# Reshaping an antibody Fv against an acetyltransferase

The target was an acetyltransferase, or possibly one domain of it. Its binding site combined a hydrophobic patch, formed by strands and loops, with a stretch of charged residues and tyrosines running from a strand through a loop into a helix.

Target sequence: MIKWLRRKILGIPHNDFHPTAWIHGDPVIGKGVYIGGYSIVNAKGVEVRIGDHCDIASFVSINSADSHKRCIGLSKDIDRKPIVLEKNVFVGSHVVIKGGAHIGEHSVVASGCVVDGVRIPPYSLIFGNPMQVREGYYKEKVRGQ

Starting antibody Fv: VH: QVQLQQSGAELVKPGASVKLSCKASGYTSDFVIYYWVKQRPGQGLEWIGEINTFDDVTNFNEKFKSKATLTVDKSSSTAYMQLSSLTSEDSAVYYCTRWNNPPYWGQGTLVTVSA VL: DIQMTQSPASLSVSVGETVTITCRASENVYRNLAWYQQKQGKSPQLLVYAASYLGDGVPSRFSGSGSGTQYSLKINSLQSEDFGSYYCQHFGKVTITFGGGTKLEIK

A model of the two together, with the target as the first chain:
Amino acid sequence: MIKWLRRKILGIPHNDFHPTAWIHGDPVIGKGVYIGGYSIVNAKGVEVRIGDHCDIASFVSINSADSHKRCIGLSKDIDRKPIVLEKNVFVGSHVVIKGGAHIGEHSVVASGCVVDGVRIPPYSLIFGNPMQVREGYYKEKVRGQ
Amino acid sequence: QVQLQQSGAELVKPGASVKLSCKASGYTSDFVIYYWVKQRPGQGLEWIGEINTFDDVTNFNEKFKSKATLTVDKSSSTAYMQLSSLTSEDSAVYYCTRWNNPPYWGQGTLVTVSA
Amino acid sequence: DIQMTQSPASLSVSVGETVTITCRASENVYRNLAWYQQKQGKSPQLLVYAASYLGDGVPSRFSGSGSGTQYSLKINSLQSEDFGSYYCQHFGKVTITFGGGTKLEIK
Repeated sequence: MIKWLRRKILGIPHNDFHPTAWIHGDPVIGKGVYIGGYSIVNAKGVEVRIGDHCDIASFVSINSADSHKRCIGLSKDIDRKPIVLEKNVFVGSHVVIKGGAHIGEHSVVASGCVVDGVRIPPYSLIFGNPMQVREGYYKEKVRGQ
Repeated sequence: QVQLQQSGAELVKPGASVKLSCKASGYTSDFVIYYWVKQRPGQGLEWIGEINTFDDVTNFNEKFKSKATLTVDKSSSTAYMQLSSLTSEDSAVYYCTRWNNPPYWGQGTLVTVSA
Repeated sequence: DIQMTQSPASLSVSVGETVTITCRASENVYRNLAWYQQKQGKSPQLLVYAASYLGDGVPSRFSGSGSGTQYSLKINSLQSEDFGSYYCQHFGKVTITFGGGTKLEIK
């Protein structure tokens, strides 16, 4: 099935990534980025940046919005916080990235992690729920190339 | 529930090498970090280094970079630590630890280095 | 490397008392901190992981708290089986450090 026809049948907005990837809003996406199937990038109303050469695997949620307070009547507004993935960040399958997350370059988010809305230093190994971070995990390995 | 079974006690001569094993059993996930910890008699706990099973990258306490080599056999769920150029300072109990939140500890392996 | 300053180094207390052991990291460890109990001749046993979650089978008289650089283990109403050594451990950086330990003795 041709990519444009598949998206049209499924109602998925047009984008240059996997036929089942959903891009909402206007994220700033760098060169050489891969976004796998069934992944969602929600950049509506706040800035979402994905740096050069990031690999985003399948079933990833990069979601700047949290509507739970509006939904239950605690607020009239949806909480929206920016997301930044610096260059060369790998995001494993079934990862959730919350609004406010800033992931430093050359970091790995292991599959199944829920990433908190905080700044994470470069070269980190990021895993689990609750999130755990090993800073500088790849620094000597990468720079020794 | 995960269980870690470590290899048996070792009595070795100075200058030799020893390879310790740590076999994980029970329900396991694809991603784990194996840590190794040294404890000399009457002393505290000292981290040696680790290996993760996602990409096999190792990281070490600087004291042990030239002393320890870490590997993992994913098909048998077994982590290994080789200690080289043994001296009396290497006589200790060595623990393996498997961290995948929460951590699990092995029973320890006593290594005795004696002339 | 992150330095872990664990205090006190030892305590002499009575059964039924409440104690607090502290662990201070030289840098933020992002609640990636565990507490262990070690009886003489035994392997360390997990008490608390991720700063505040109790390990399986750990009595509710144990609790962990803290964030950033400051963490605590609290033991309410000490029992005779609680005497031994206690260690904190972080893993927020490439290197991992244990605290120096706290020996908890019967008064």

Every structure and binding outcome here was computed, and none was measured. Binder residues carry the prefix VH or VL, and residues without one belong to the target. Numbering runs sequentially along each chain and follows no antibody scheme. Each mutant was compared with the parent sequence, meaning the best design up to that point, and its swaps were kept only if it came out ahead.

## VH Asn52Gln/Asp55Ala

With VH Asn52Gln/Asp55Ala, predicted binding deteriorated relative to the parent sequence. Both positions lie in CDR-H2, where VH Asn52 had hydrogen-bonded to Tyr137, and VH Asp55 had hydrogen-bonded to Tyr138 and rested against it. The mutant could not be placed reliably on the target. Alanine has no side-chain hydrogen-bonding group and glutamine reaches farther than asparagine, so either swap may have disturbed the hold on the tyrosines.

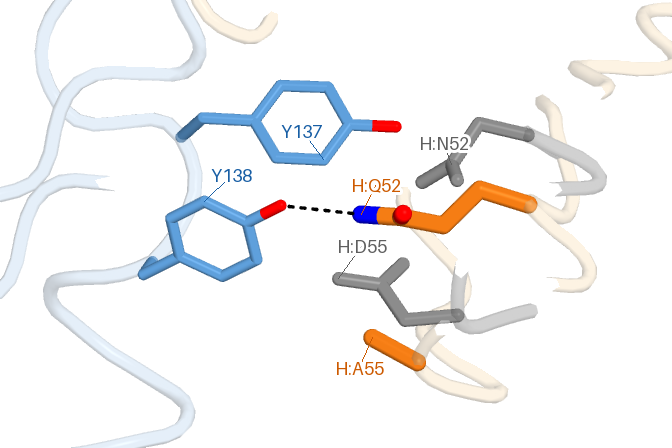
VH Asn52Gln/Asp55Ala is shown beside Tyr137 and Tyr138, with old side chains in gray, new ones in orange and target residues in blue. Throughout, dashed lines are the polar contacts of just the one model drawn; a bond that most other predictions lack is treated as absent in the text.

## VH Val57Thr/VL Tyr53Trp

When VH Val57Thr/VL Tyr53Trp went into the binder, predicted affinity held. In CDR-H2, threonine, similar in shape to valine, kept the contacts with Tyr137 and Lys141 but lost Tyr138. In CDR-L2, VL Tyr53 had leaned on Pro130, whereas tryptophan found no lasting partner. Neither lost contact appeared essential.

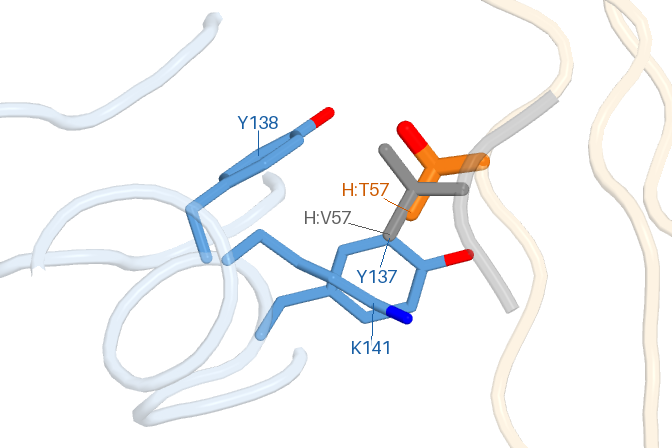
VH Val57Thr is shown with Tyr137, Tyr138 and Lys141.

## VH Thr58Leu/VL Val94Asp

If tested, VH Thr58Leu/VL Val94Asp was expected to come out level with the parent sequence. VH position 58 bonded to Lys141 through its backbone, which leucine did too. In CDR-L3, VL Asp94 retained valine's backbone pairing with Glu135 and its packing against Gly136 and Tyr137. It lost the hydrogen bond to Arg134, and neighboring VL Lys93 lost its packing and salt bridge with Glu135. The surviving backbone bonds may explain the tolerance.

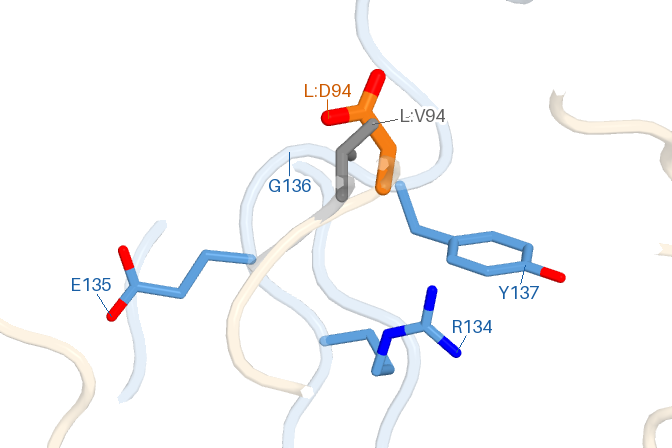
VL Val94Asp is shown with Arg134, Glu135, Gly136 and Tyr137.

## VH Asn59Thr/VL Lys93His

Modelled affinity after VH Asn59Thr/VL Lys93His stood level with that of the parent sequence. VH position 59, in CDR-H2, only grazed Tyr137 and Lys141 with either residue. VL His93 gave up lysine's salt bridge to Glu135 but still lay against that residue and kept the backbone bond to Arg134. Again, this salt bridge seemed dispensable.

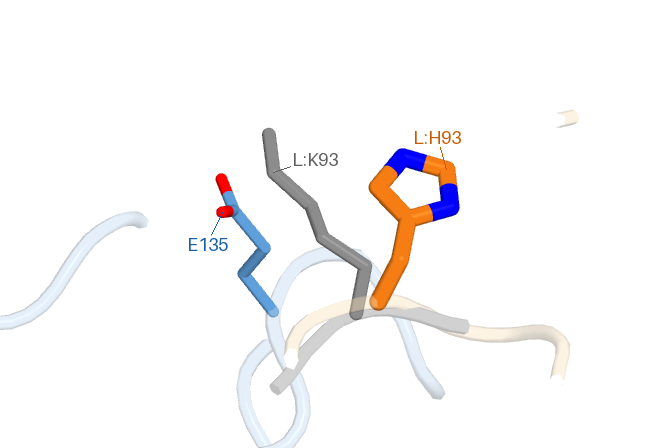
VL Lys93His is shown beside Glu135.

## VH Tyr35Gln/VL Tyr53Met

With VH Tyr35Gln/VL Tyr53Met, computed binding remained essentially unchanged. VH Tyr35, in CDR-H1, had made no stable target contact, and glutamine merely brushed Arg134. Methionine at VL position 53 lost the Pro130 contact, adding to the evidence that it contributed little.

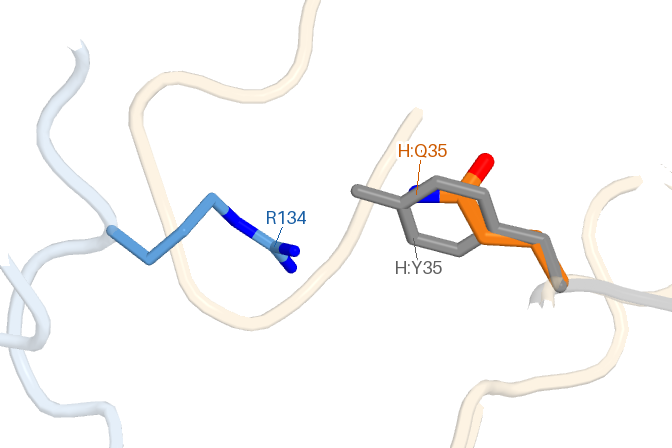
VH Tyr35Gln is shown beside Arg134.

## VH Phe54Ile/VL Tyr53Ala

When VH Phe54Ile/VL Tyr53Ala was introduced, predicted affinity held steady. VH Phe54, in CDR-H2, had covered Phe90 and Val108, while isoleucine settled against Ala110 instead. Alanine at VL position 53 did not reach Pro130. One hydrophobic contact apparently could substitute for another in this part of the patch.

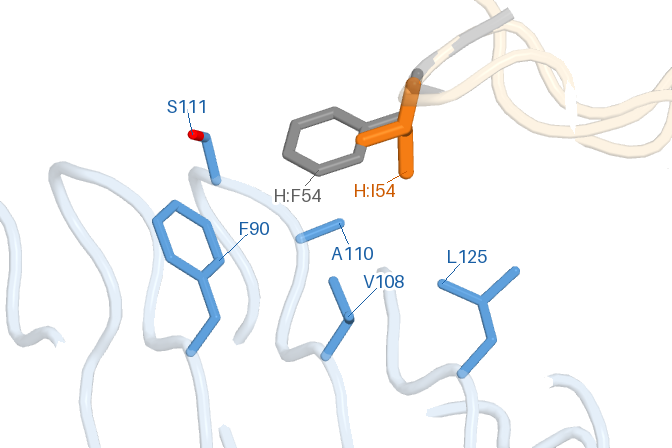
VH Phe54Ile is shown with Phe90, Val108, Ala110, Ser111 and Leu125.

## VL Asn32Asp/Val94Asp

VL Asn32Asp/Val94Asp was expected to finish far behind the parent sequence. VL Asn32, in CDR-L1, had touched Gln132, and VL Val94 had lain along Arg134 through Tyr137. No dependable bound structure emerged for the mutant. Because VL Val94Asp had been tolerated earlier, suspicion fell on VL Asn32Asp or on the combination, which may have put too much negative charge near Glu135.

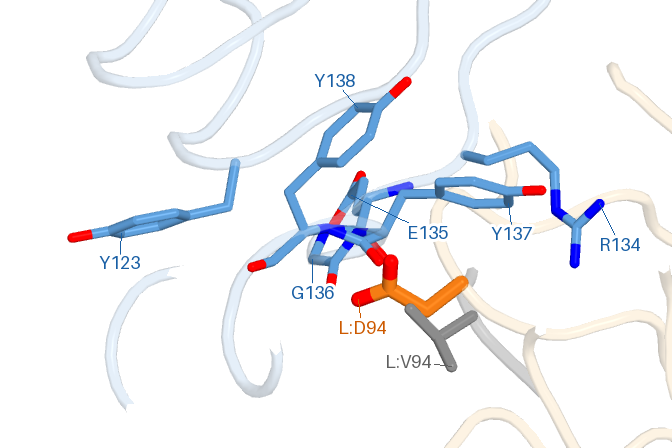
VL Val94Asp is laid onto the parent's pose, with Tyr123 and Arg134 through Tyr138 drawn.

## VH Glu50Lys/Val57Phe

Predicted affinity after VH Glu50Lys/Val57Phe stood far below that of the parent sequence. VH Glu50, in CDR-H2, had formed a salt bridge with Arg134 and a hydrogen bond to Tyr137, while VH Val57 had nestled among Tyr137, Tyr138 and Lys141. The mutant's placement was uncertain. Lysine plausibly repelled Arg134, and phenylalanine may have crowded the helix, but the two effects could not be separated.

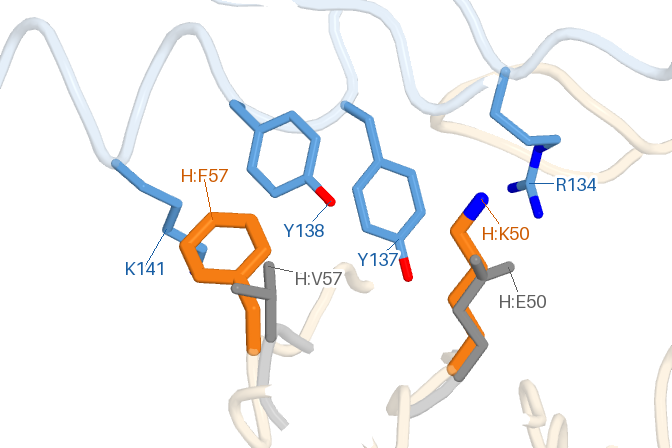
VH Glu50Lys/Val57Phe is laid onto the parent's pose beside Arg134, Tyr137, Tyr138 and Lys141.

## VL Tyr30Asn/Phe91Asn

With VL Tyr30Asn/Phe91Asn, predicted binding improved, and both swaps entered the parent sequence. In CDR-L1, VL Asn30 hydrogen-bonded to Glu135 as tyrosine had. In CDR-L3, VL Asn91 kept the backbone bond to Arg134 but shed phenylalanine's packing against Gln132 and Arg134. Small polar residues may have suited this polar stretch, although the contacts alone did not explain the gain.

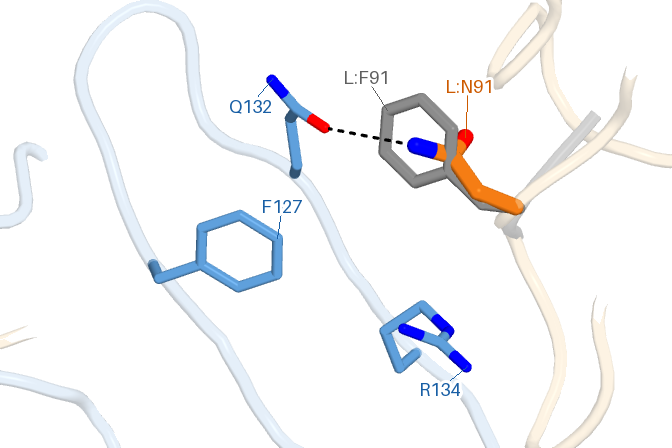
VL Phe91Asn is shown with Phe127, Gln132 and Arg134.

## VH Asn59Arg/VL Lys93Tyr

When VH Asn59Arg/VL Lys93Tyr went into the binder, modelled affinity fell sharply. VH Asn59 had skimmed Tyr137 and Lys141, and VL Lys93 had supplied a backbone bond to Arg134 and a salt bridge to Glu135. The new contacts could not be determined. Losing that bridge had been tolerated before, so repulsion between arginine and Lys141, or the bulk of either new residue, seemed a likelier cause.

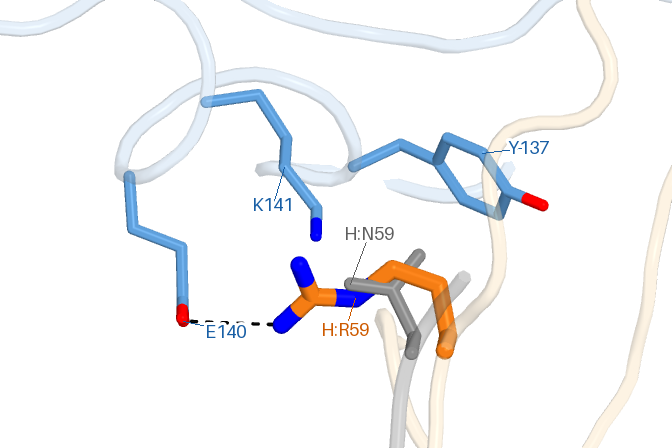
VH Asn59Arg is shown with Tyr137, Glu140 and Lys141.

## VH Ile33Thr/Phe54Glu

If tested, VH Ile33Thr/Phe54Glu was expected to trail the parent sequence by a wide margin. VH Ile33, in CDR-H1, had rested on Phe127, and VH Phe54 on Phe90 and Val108. The mutant yielded no trustworthy complex. Both swaps brought polar groups to the hydrophobic patch, where burying a charged glutamate would probably cost more than burying the isoleucine tolerated earlier.

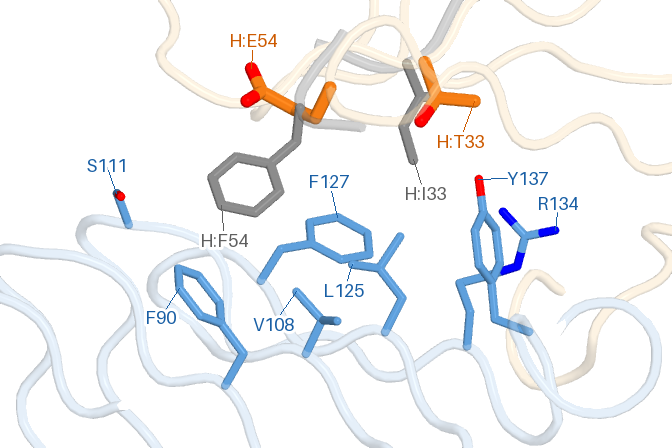
VH Ile33Thr/Phe54Glu is shown with target residues including Phe90, Val108, Leu125 and Phe127.

## VH Asn52Arg/Phe54Met

Computed affinity after VH Asn52Arg/Phe54Met stood far below that of the parent sequence. The original residues had bonded to Tyr137 and covered Phe90 and Val108, respectively, but their replacements could not be positioned with confidence. Methionine preserved hydrophobic character, so a long, charged arginine beside the patch was the more plausible problem, though it was never tried alone.

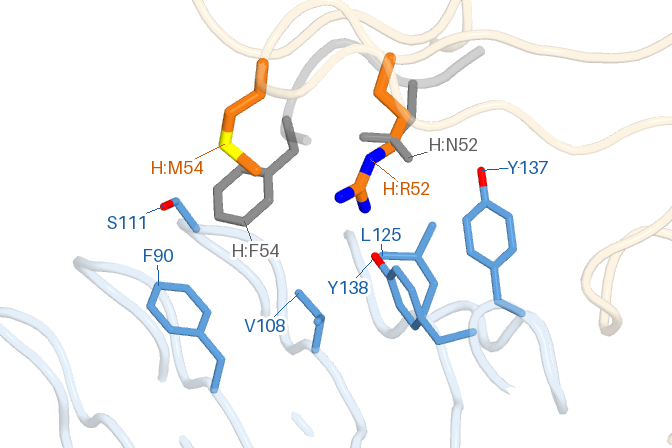
VH Asn52Arg/Phe54Met is laid onto the parent's pose near Phe90, Val108, Leu125, Tyr137 and Tyr138.

## VH Asn52Leu/VL Gly92Leu

With VH Asn52Leu/VL Gly92Leu, predicted binding improved, and this mutant became the parent sequence. VH Leu52 exchanged asparagine's hydrogen bond to Tyr137 for packing against both Leu125 and Tyr137. In CDR-L3, VL Leu92 preserved glycine's backbone pairing with Glu135 and added packing against that residue.

Elsewhere, VH Glu50 gained packing against Tyr137, VH Asn59 bonded to the Tyr137 backbone, and VL Val94 settled against Gly136. Meanwhile, VH Ile33 lost Phe127 and VH Phe54 lost Val108. The new contacts presumably outweighed the losses, but neither leucine could be credited alone.

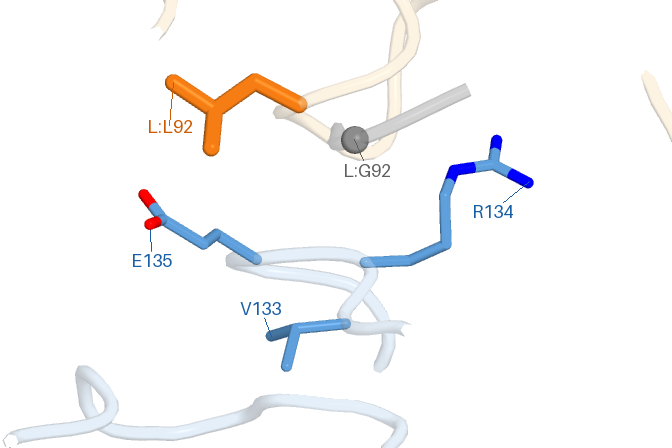
VL Gly92Leu is shown with Val133, Arg134 and Glu135.

## VH Phe31Tyr/Asp55Arg

When VH Phe31Tyr/Asp55Arg was introduced, predicted affinity dropped steeply. VH Phe31, in CDR-H1, had spanned Ala110, Leu125 and Phe127, whereas tyrosine touched Phe90 and Ala110. Arginine lost aspartate's hydrogen bond to Tyr138 and found no stable partner.

VH Glu50 and VH Asn59 also lost their hydrogen bonds to Tyr137, and VH Leu52 left Leu125. New VL contacts with Pro130 and Val133 evidently did not compensate. Either the added hydroxyl or the charge reversal may have shifted the binder.

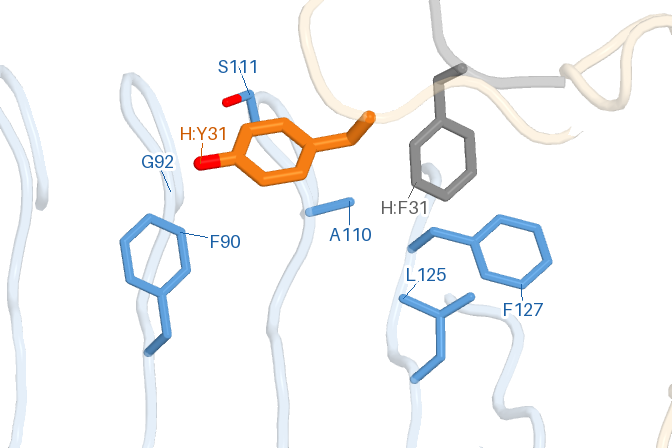
VH Phe31Tyr is shown with target residues including Phe90, Ala110, Leu125 and Phe127.

## VH Ser29Asp/VL Leu33Val

VH Ser29Asp/VL Leu33Val was expected to come out ahead of the parent sequence, and both swaps were carried forward. Neither position, in CDR-H1 and CDR-L1 respectively, touched the target consistently before or after. Direct contacts therefore offered no explanation, although an effect on loop shape was possible.

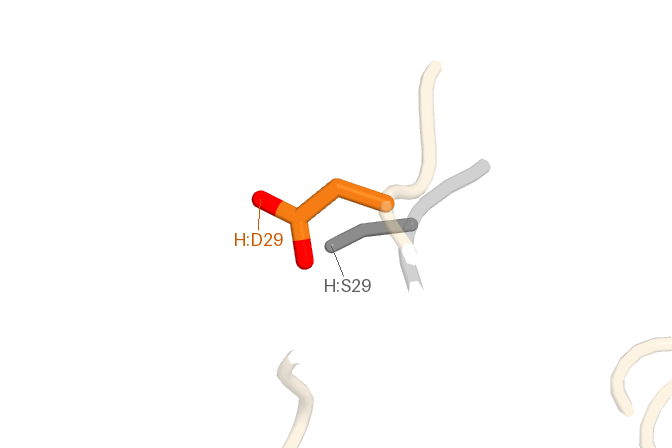
VH Ser29Asp is shown with no target residue close enough to draw.

## VH Phe31His/Asn59Tyr

Modelled affinity after VH Phe31His/Asn59Tyr stood far below that of the parent sequence. Histidine touched Ala110 and Ser111 but gave up Leu125 and Phe127. VH Tyr59 kept the bond to the Tyr137 backbone and added packing against Tyr137 and Lys141.

Other binder residues picked up contacts with Leu125 and Pro130, but VH Val57 lost Tyr138, and VL Val94 lost both its backbone pairing with Glu135 and its contact with Gly136. The more polar histidine may have fitted the patch poorly, or the bulky tyrosine may have displaced its neighbors.

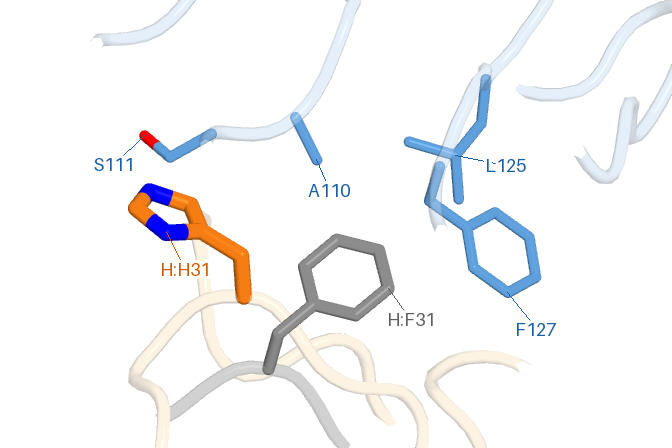
VH Phe31His is shown with Ala110, Ser111, Leu125 and Phe127.

## VH Phe31Met/VL Ile96Tyr

With VH Phe31Met/VL Ile96Tyr, predicted binding deteriorated greatly. VH Phe31 had covered Ala110, Leu125 and Phe127, and VL Ile96, in CDR-L3, had lain against Arg134. No reliable arrangement was found for the mutant. Flexible methionine may have been a poor substitute for a flat ring, and tyrosine may have crowded Arg134.

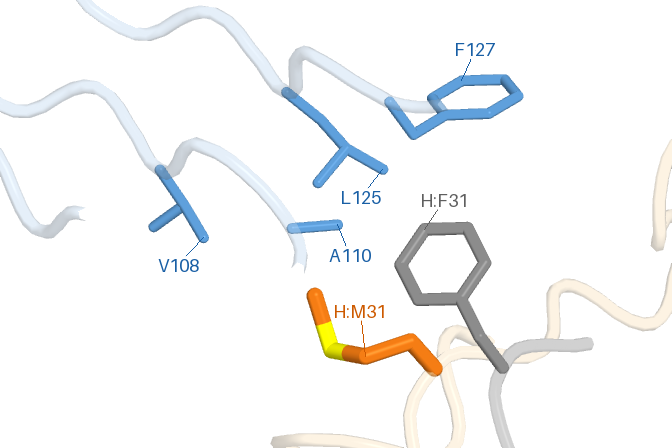
VH Phe31Met is shown with Val108, Ala110, Leu125 and Phe127.

## The final design

The best design combined VH Ser29Asp/Asn52Leu with VL Tyr30Asn/Leu33Val/Phe91Asn/Gly92Leu. It was predicted to bind far better than the starting Fv, and its interface was modelled with moderate confidence.

Final sequence: VH: QVQLQQSGAELVKPGASVKLSCKASGYTDDFVIYYWVKQRPGQGLEWIGEILTFDDVTNFNEKFKSKATLTVDKSSSTAYMQLSSLTSEDSAVYYCTRWNNPPYWGQGTLVTVSA VL: DIQMTQSPASLSVSVGETVTITCRASENVNRNVAWYQQKQGKSPQLLVYAASYLGDGVPSRFSGSGSGTQYSLKINSLQSEDFGSYYCQHNLKVTITFGGGTKLEIK

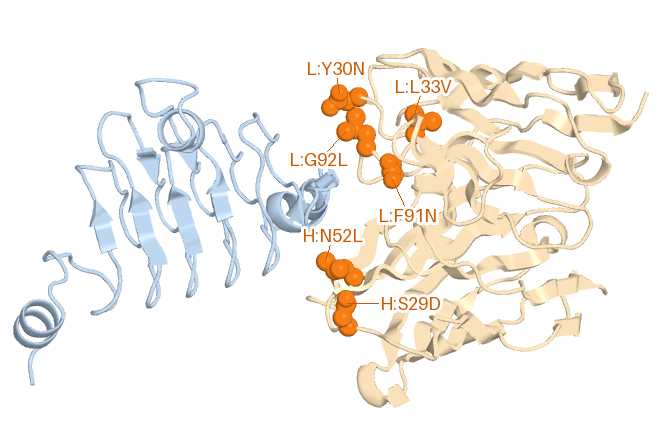
The whole final complex is shown with the target in pale blue, the binder in pale orange and side chains that differ from the start as orange spheres.

## What this target wanted from a binder

At the hydrophobic patch, the predictions favored phenylalanine at VH position 31, covering Ala110, Leu125 and Phe127. Every mutant that replaced it fared far worse, though each carried a second swap. They also favored leucine at VH position 52, bridging Leu125 and Tyr137.

Around Arg134 and the helix, the preferred design kept acidic VH Glu50 facing Arg134, with VH Trp99 and VL Ile96 packed against the same arginine. VH Asp55 and VH Asn59 supplied hydrogen bonds, compact VH Val57 fitted against the helix, and framework residue VH Lys65 formed a salt bridge with Glu140. VL positions 92 to 94 held Arg134 and Glu135 largely through backbone bonds, with VL Leu92 adding packing. Asparagines at VL positions 30 and 91 were favored as a pair, while VL position 53 accepted varied side chains.

Within the limits of paired swaps, the predictions argued against positive charge at VH positions 50, 52, 55 and 59, polar replacements facing the hydrophobic patch, aspartates at both VL positions 32 and 94, and large rings at VH positions 57 and 59 or VL positions 93 and 96.